User: The target is a thioredoxin domain-containing protein from Shewanella.

Target sequence: MIRRGLMLGLWLFAGSLTAAPLLTAQSLDARAAIMAGQRWVSICWSLDCPACIRELGELKSLLPQIDRERLLLINTDADADREQEQEQLLAQLGLTALPQLSFADGQEQQGRFLLDPSWYGELPRTFFIDESGNWKGKSGLVEQQWLRQWLTQDEASKQTAQQ

Starting nanobody, numbered sequentially like the target: QVQLVESGGGLVQPRGSLRLSCAASGFTEDFLLMSWYRQAPGKEREMVSTILSAGVPINYSDSVKGRFTISRDNAKNTVYLHMNSLKPEDTAVYYCNALYPSGDPWGQGTQVTVSS

In silico complex, binder last:
């Protein structure tokens, strides 16, 4: 039965918002709850990190092979004045539909500590989150094959209804 | 095999202007982004500015904001660095670097010297 609220759904067609939601304890917990019981990845990046941008540019070829909801992009610029450039970069790379969070303006250290108190903020930084919600961080570039293997390993034996 | 060739460097007086060019050849795809870097004597190489393939500048170092402009010629595979209000501190070898899906080539560099 279709609810009458579907007529209000037209308000949601403005889903091309330019600003990513802020990283907070609440938004991070909400994301983790959505991913509960599944493997997922969060990828930290900055406009000032060319290696991050290279890594992001490689993701587009991976997207057809994985559940996109399992990739969270976390911008670490902590600079509200650069939101348009962040969105334009992700648009060029074909990544605007991925889940996204951004460090609040001026709060780079607080954002780092929320993700991993032992992380010094070096980029590129990727967090691998297992089915139990344990985070393991890796600094430096992560090869596309490792991301794919991590994100699809629990899917390997999954029996899905034929489409 | 992608090749980048810088040109336009030279000797210039303070407050002068130069336009550097980075011409790209030998590839079948467009770059994801292109950057200008510079390396002054005794210093590490540093980023100057970055542009997306769509011609959108996304970064300028603080030391060049308001003086340098990065741009792309839509009719050519060429990215420019327009340098105005040059200072002796801008003296360096300027390199272009491109990020392609297939690699990240560097040019050989072009010398810019601003007399003191």
């Amino acid at each position: 039965m279709i609810r009458r609220g579907l007529m209000l759904g037209l308000w949601l067609f403005a889903g091309s918002l330019t600003a990513a939601p802020l990283l907070t304890a609440q938004s991070l917990d909400a994301r983790a709850a959505i991913m509960a019981g599944q493997r997922w990845v969060s990828i930290c990046w900055s406009l000032d990190c060319p290696a991050c941008i290279r890594e992001l540019g490689e993701l587009k070829s991976l997207l057809p092979q994985i559940d996109r909801e399992r990739l969270l992009l976390i911008n670490t610029d902590a600079d509200a004045d650069r939101e348009q450039e962040q969105e334009q970069l992700l648009a060029q790379l074909g990544l605007t539909a991925l889940p996204q969070l951004s460090f609040a303006d001026g709060q780079e250290q607080q954002g780092r500590f929320l993700l991993d108190p032992s992380w010094y903020g070096e980029l590129p930084r990727t967090f691998f989150i297992d089915e139990s919600g344990n985070w393991k961080g890796k600094s430096g570039l992560v090869e596309q094959q490792w991301l794919r293997q991590w994100l699809t390993q629990d899917e390997a034996s999954k029996q899905t209804a034929q489409q | 095999q992608v090749q980048l060739v810088e040109s336009g460097g030279g000797l210039v007086q303070p407050r002068g202007s130069l336009r550097l060019s980075c011409a790209a050849s030998g590839f079948t795809e467009d770059f994801l982004l292109m950057s200008w870097y510079r390396q002054a004597p005794g210093k590490e190489r540093e980023m100057v500015s970055t542009i997306l393939s769509a011609g959108v500048p996304i970064n300028y170092s603080d030391s060049v904001k308001g003086r340098f402009t990065i741009s792309r010629d839509n009719a050519k595979n060429t990215v420019y660095l327009h340098m105005n209000s040059l200072k002796p501190e801008d003296t360096a070898v300027y390199y272009c670097n491109a990020l392609y899906p297939s690699g990240d080539p560097w040019g050989q560099g072009t010398q810019v010297t601003v007399s003191s």

Expert: Every structure and binding outcome here is computed rather than measured.

User: Should I prioritize P101L when choosing which binders to make?

Expert: Yes, predicted binding rises sharply. The starting nanobody has no reliable placement, whereas the mutant docks with L101, in CDR3, against G57 and E58 on a target helix. Glycine has no side chain, so it probably leaves room for leucine to lie close. This mutant becomes the parent sequence.

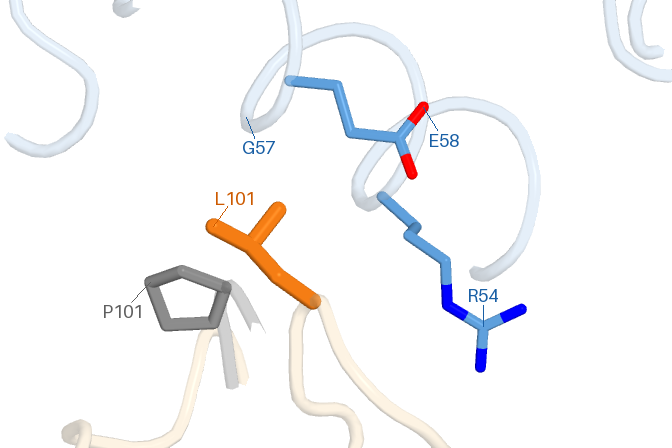
P101L beside target R54, G57 and E58, with the old side chain gray, the new one orange and the target's residues blue. Each close-up shows one of several predicted models, with close polar atoms joined by dashes; some don't hold up in repeat predictions, and the text doesn't count them.

User: Is binding gained or reduced with L52I, S53T and L99F together?

Expert: Greatly reduced, in the prediction. In the parent's CDR2, L52 rests on target Q88 and L89 and S53 hydrogen-bonds to target Q92, while L99 in CDR3 touches target P50, I53 and R54. The mutant has no dependable pose. Altered branching or bulk may spoil the fit, but no edit can be singled out.

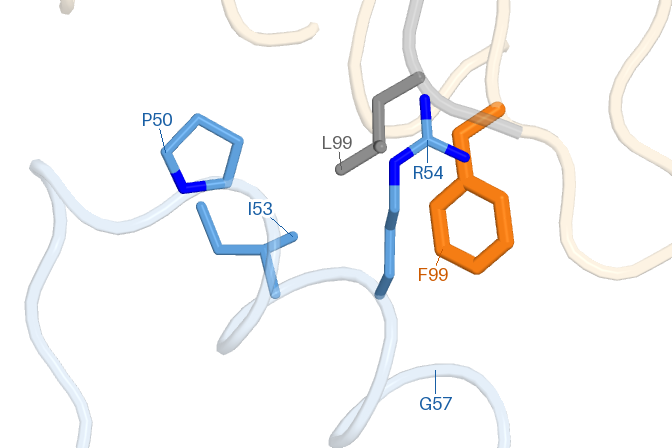
L99F near target P50, I53, R54 and G57.

User: Is the A54I mutant a stronger or weaker binder than the parent sequence?

Expert: A weaker one, as modelled. A54 in CDR2 makes a backbone hydrogen bond to target Q92. Isoleucine packs against that glutamine but loses the bond, apparently a poor trade.

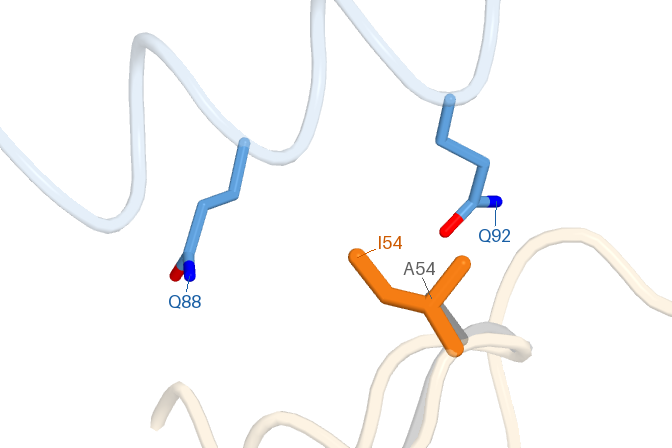
A54I near target Q88 and Q92.

User: Is binding worse or better with L32F?

Expert: It is predicted to be much worse. L32 in CDR1 links two target helices, lying against I53 and R54 while its backbone bonds to Q92. With phenylalanine the docking becomes uncertain, suggesting that a rigid ring fits this space poorly.

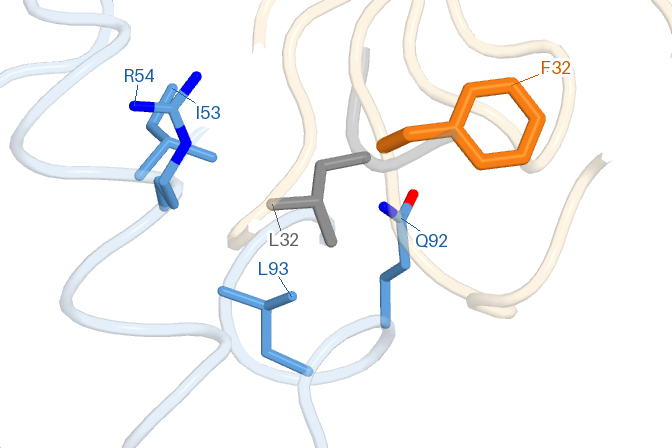
L32F, overlaid on the parent's pose, near target I53, R54, Q92 and L93.

User: Does L32Y compromise recognition of the target?

Expert: Yes, predicted recognition suffers badly. No convincing pose remains to preserve leucine's contacts with target I53, R54 and Q92. Tyrosine's hydroxyl offers no rescue, which again points to the ring's size or shape.

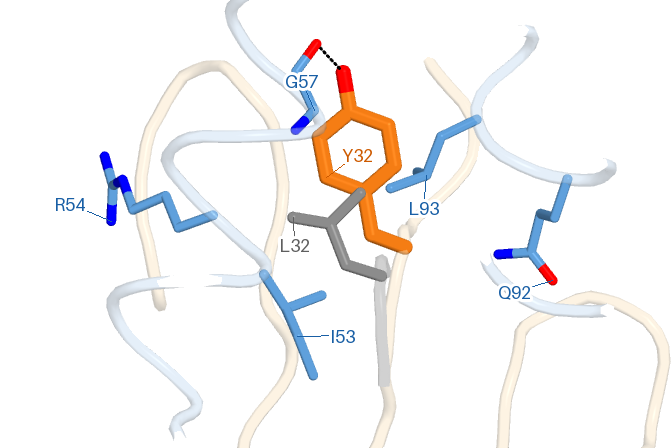
L32Y near target I53, R54, Q92 and L93.

User: Should I prioritize L33Y?

Expert: No, expected binding falls. Tyrosine at this CDR1 position touches target I53 just as leucine does, but binder N59 loses its hydrogen bond to target R82. The larger side chain may nudge the neighboring CDR2 out of place.

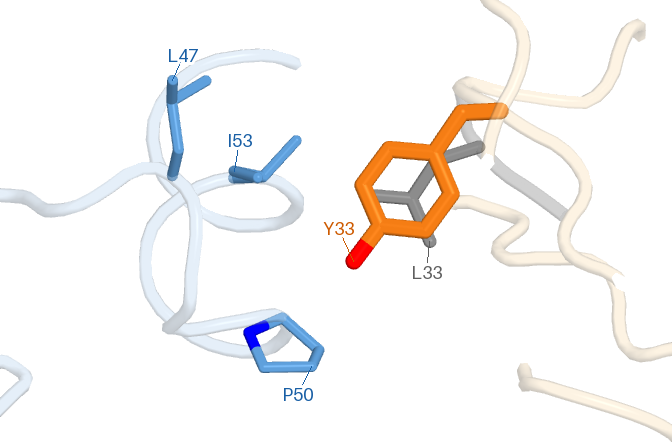
L33Y near target L47, P50 and I53.

User: Is binding gained or reduced with S53A, A54I and Y100L?

Expert: Gained, by the prediction, and this mutant becomes the parent sequence. A53 gives up serine's side-chain hydrogen bond to target Q92 but keeps the backbone one. I54 now packs on Q92 while retaining its own backbone bond. In CDR3, L100 bonds through its backbone to target R54, as tyrosine does.

Since A54I alone is unfavorable, its effect may depend on its companions, though their separate contributions are unknown.

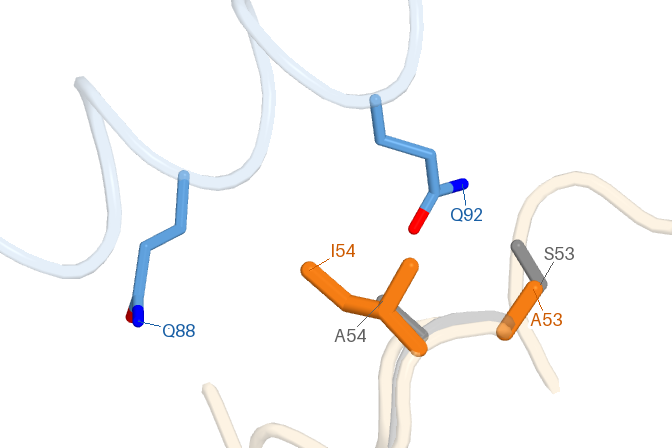
S53A and A54I near target Q88 and Q92.

User: Does N59Y make a stronger or weaker binder?

Expert: A far weaker one is predicted. N59 in CDR2 hydrogen-bonds to the target's loops, at D48, R82 and the backbone of L47. The mutant finds no reliable placement. Asparagine's compact amide both donates and accepts hydrogen bonds, and tyrosine probably cannot match its geometry.

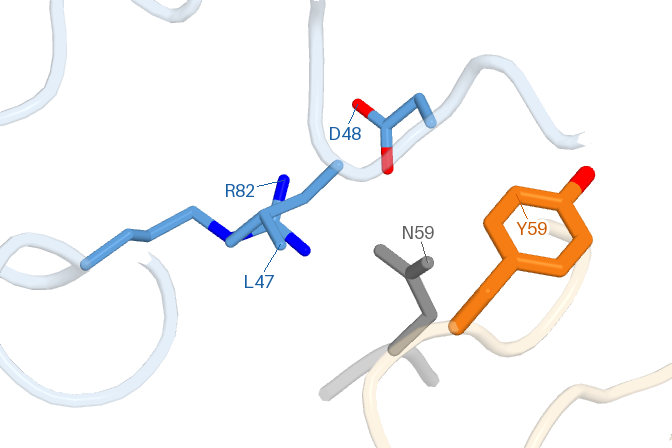
N59Y near target L47, D48 and R82.

User: Is binding worse or better with L99E?

Expert: Much worse, as computed. L99 covers target P50 and I53, and with glutamate the pose is no longer trustworthy. Burying a charge against these nonpolar residues is likely costly.

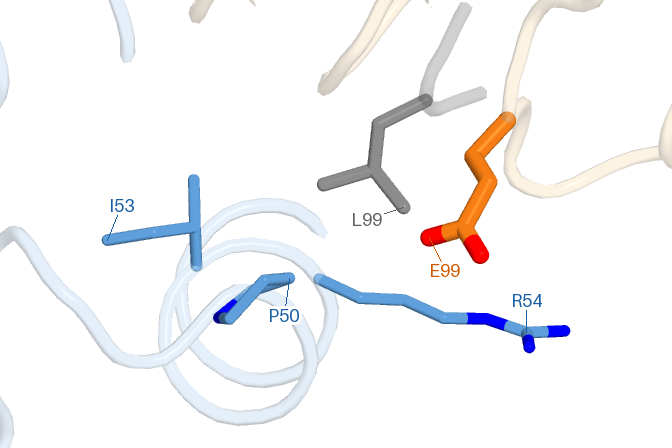
L99E near target P50, I53 and R54.

User: Do L52T, I54V and L100S compromise recognition?

Expert: Yes, severely in the model. In the parent, L52 and I54 cover target Q88, L89 and Q92, and L100's backbone bonds to target R54. The mutant has no settled pose. Every edit shrinks a hydrophobic side chain, so lost packing is plausible, but the responsibility cannot be divided.

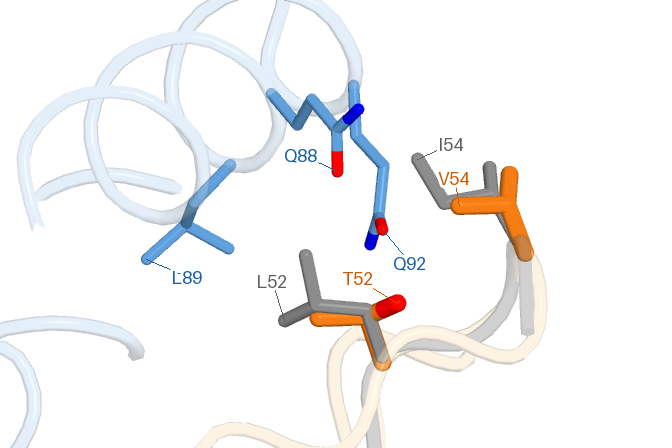
L52T and I54V near target Q88, L89 and Q92.

User: Should I prioritize the mutant with N59D, L99M and D104Q?

Expert: No, predicted binding drops steeply. The parent has N59's hydrogen bonds, L99's packing and a salt bridge from D104 in CDR3 to target R54, while the mutant cannot be placed with confidence. Aspartate at 59 cannot donate as asparagine does, methionine is more flexible than leucine, and glutamine lacks the bridge's charge. Any of these could matter.

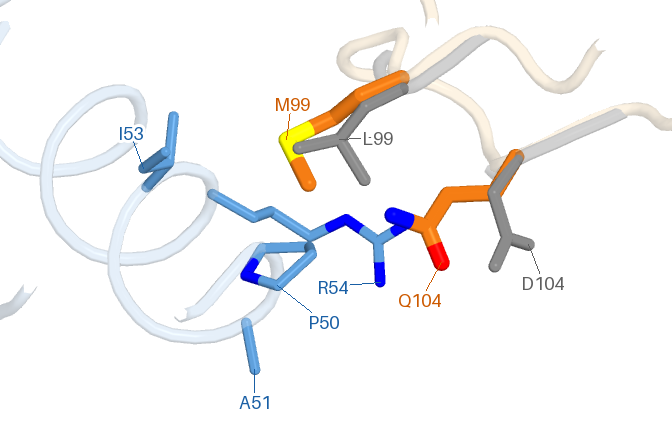
L99M and D104Q, overlaid on the parent's pose, near target P50, I53 and R54.

User: Is binding gained or reduced with L32I, L52K and L99V?

Expert: The model has it greatly reduced. These leucines contact the target helices around I53 and L89, and without them no clear pose emerges. Isoleucine and valine branch nearer the backbone, and lysine brings charge to a nonpolar contact, but their effects are not separated here.

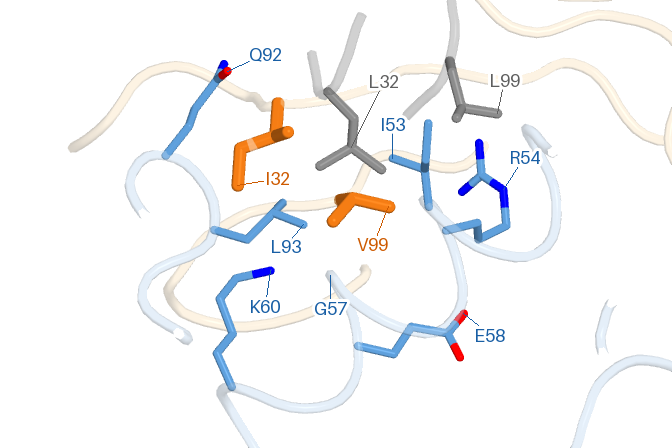
L32I and L99V near target I53, R54, Q92 and L93.

User: Is the L33S mutant a stronger or weaker binder?

Expert: A stronger one, by prediction, and it becomes the parent sequence. Serine gives up leucine's contact with target I53 and makes no lasting contact itself, but binder I58 gains packing on target L47. Taken with L33Y, this suggests that a small residue here lets CDR2 settle against the target.

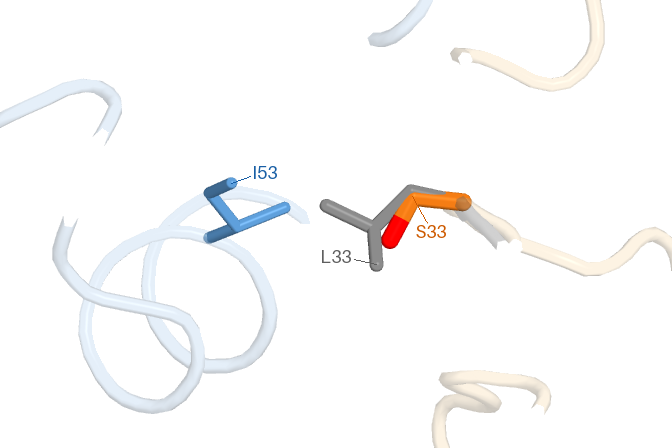
L33S near target I53.

User: Is binding worse or better with I54T, I58N and N59Q?

Expert: It is expected to be far worse. In the parent's CDR2, I54 lies on target Q88 and Q92, I58 on target L47 and E85, and N59 bonds to target L47 and R82. The mutant's placement is unreliable. Polar replacements for the isoleucines and a longer amide might each contribute.

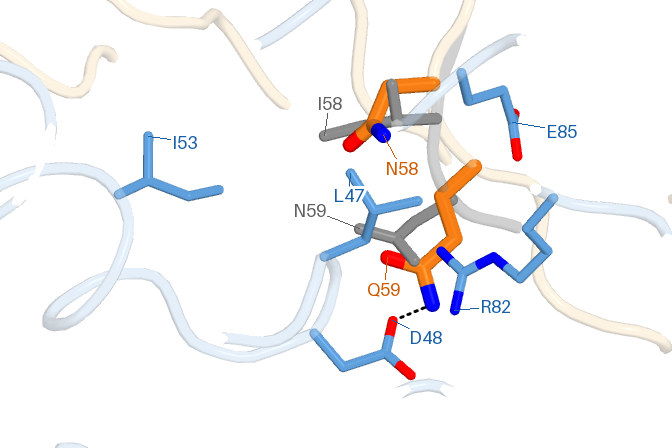
I58N and N59Q near target L47, D48, R82 and E85.

User: Do L32Y, L52K and L100Y compromise recognition?

Expert: Yes, modelled recognition falls drastically. No credible pose keeps L32 on target I53 and R54, L52 on target L89, or L100's backbone bond to target R54. L32Y is very damaging alone in an earlier parent and may suffice here, so little can be concluded about the other edits.

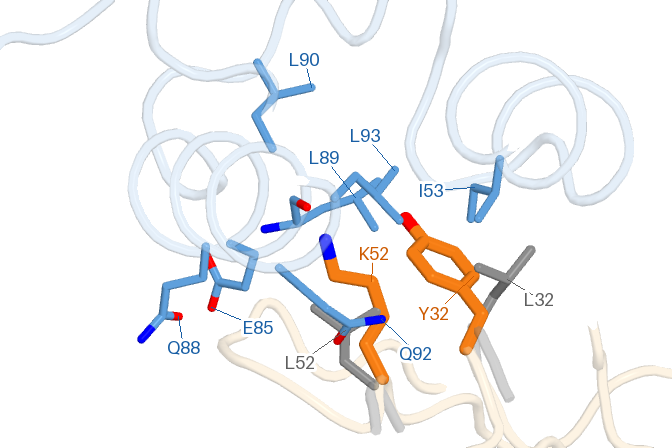
L32Y and L52K, overlaid on the parent's pose, near target I53, Q88, L89 and Q92.

User: Should I prioritize L101E?

Expert: No, computed binding falls a long way. Leucine sits against target G57 and E58, whereas glutamate only grazes them and target R54. It probably loses the nonpolar fit and is repelled by E58.

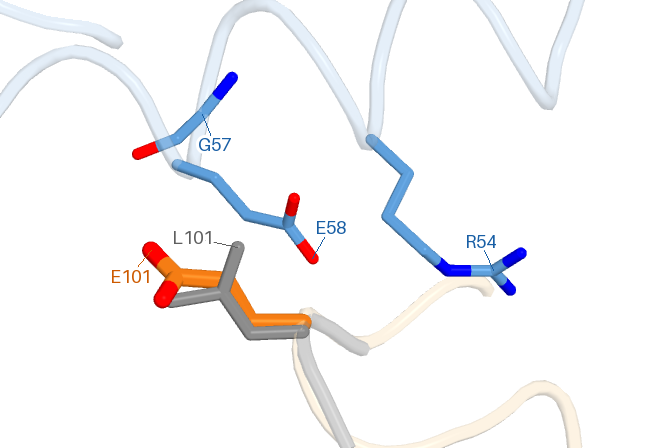
L101E near target R54, G57 and E58.

User: Is binding gained or reduced with S102R?

Expert: Neither, it is predicted to stay about the same. Serine and arginine alike lack a persistent target contact at this CDR3 position, so the added charge forms no steady salt bridge with nearby target E58. The parent keeps S102.

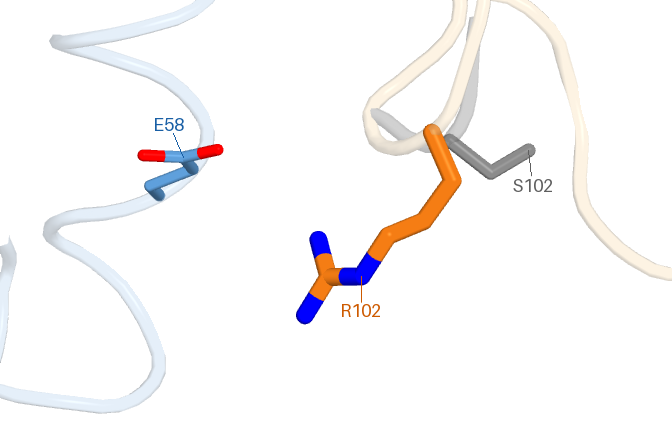
S102R near target E58.

User: Is the E29D mutant a stronger or weaker binder?

Expert: Neither, its modelled binding is roughly equivalent. This CDR1 position has no stable target contact with either acid, so shortening it probably changes little. The parent keeps E29.

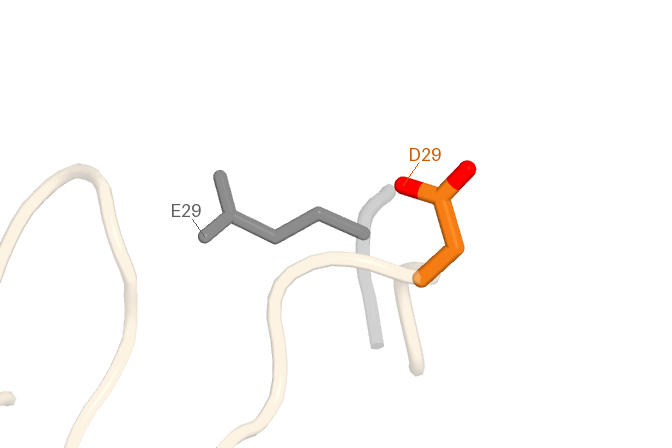
E29D, with no target residue close enough to be drawn.

User: Which design is best overall, and what does this target want from a binder?

Expert: The best carries L33S, S53A, A54I, Y100L and P101L. It has a confident modelled interface and far better predicted binding than the start.

Final sequence: QVQLVESGGGLVQPRGSLRLSCAASGFTEDFLSMSWYRQAPGKEREMVSTILAIGVPINYSDSVKGRFTISRDNAKNTVYLHMNSLKPEDTAVYYCNALLLSGDPWGQGTQVTVSS

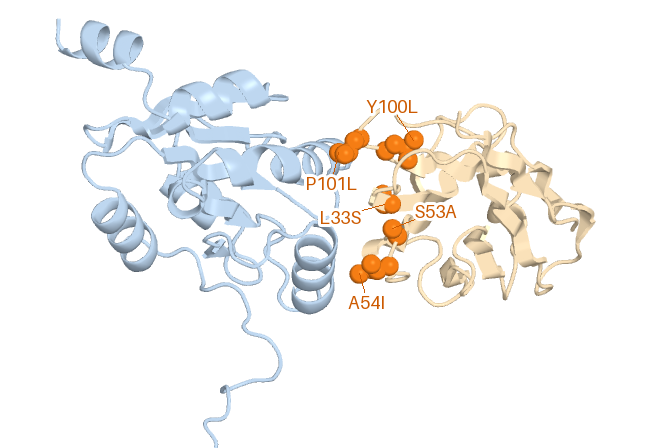
The final complex, with the target pale blue, the binder pale orange and the side chains that differ from the start as orange spheres.

The predictions favor nonpolar, nonaromatic side chains against the target's helices. Along one, binder L32 packs on target I53 and R54, L99 on P50 and I53, and L101 on G57 and E58. Along the other, binder L52 meets target L89, I54 meets Q88 and Q92, and V56 meets Q88, although the evidence for 52 comes only from combined edits and 56 is never varied.

Hydrogen bonds complete the modelled interface. The backbones of binder L32, A53 and I54 hold target Q92, and those of L100 and G103 hold target R54. At the target's loops, binder I58 packs on L47 and bonds through its backbone to R82, while N59's small amide reaches R82 and the L47 backbone.

The predictions also favor a small residue at binder position 33 and tolerate the edits at 29 and 102. They argue against aromatic rings at 32, 33 and 59, and against negative charge at 99 and 101.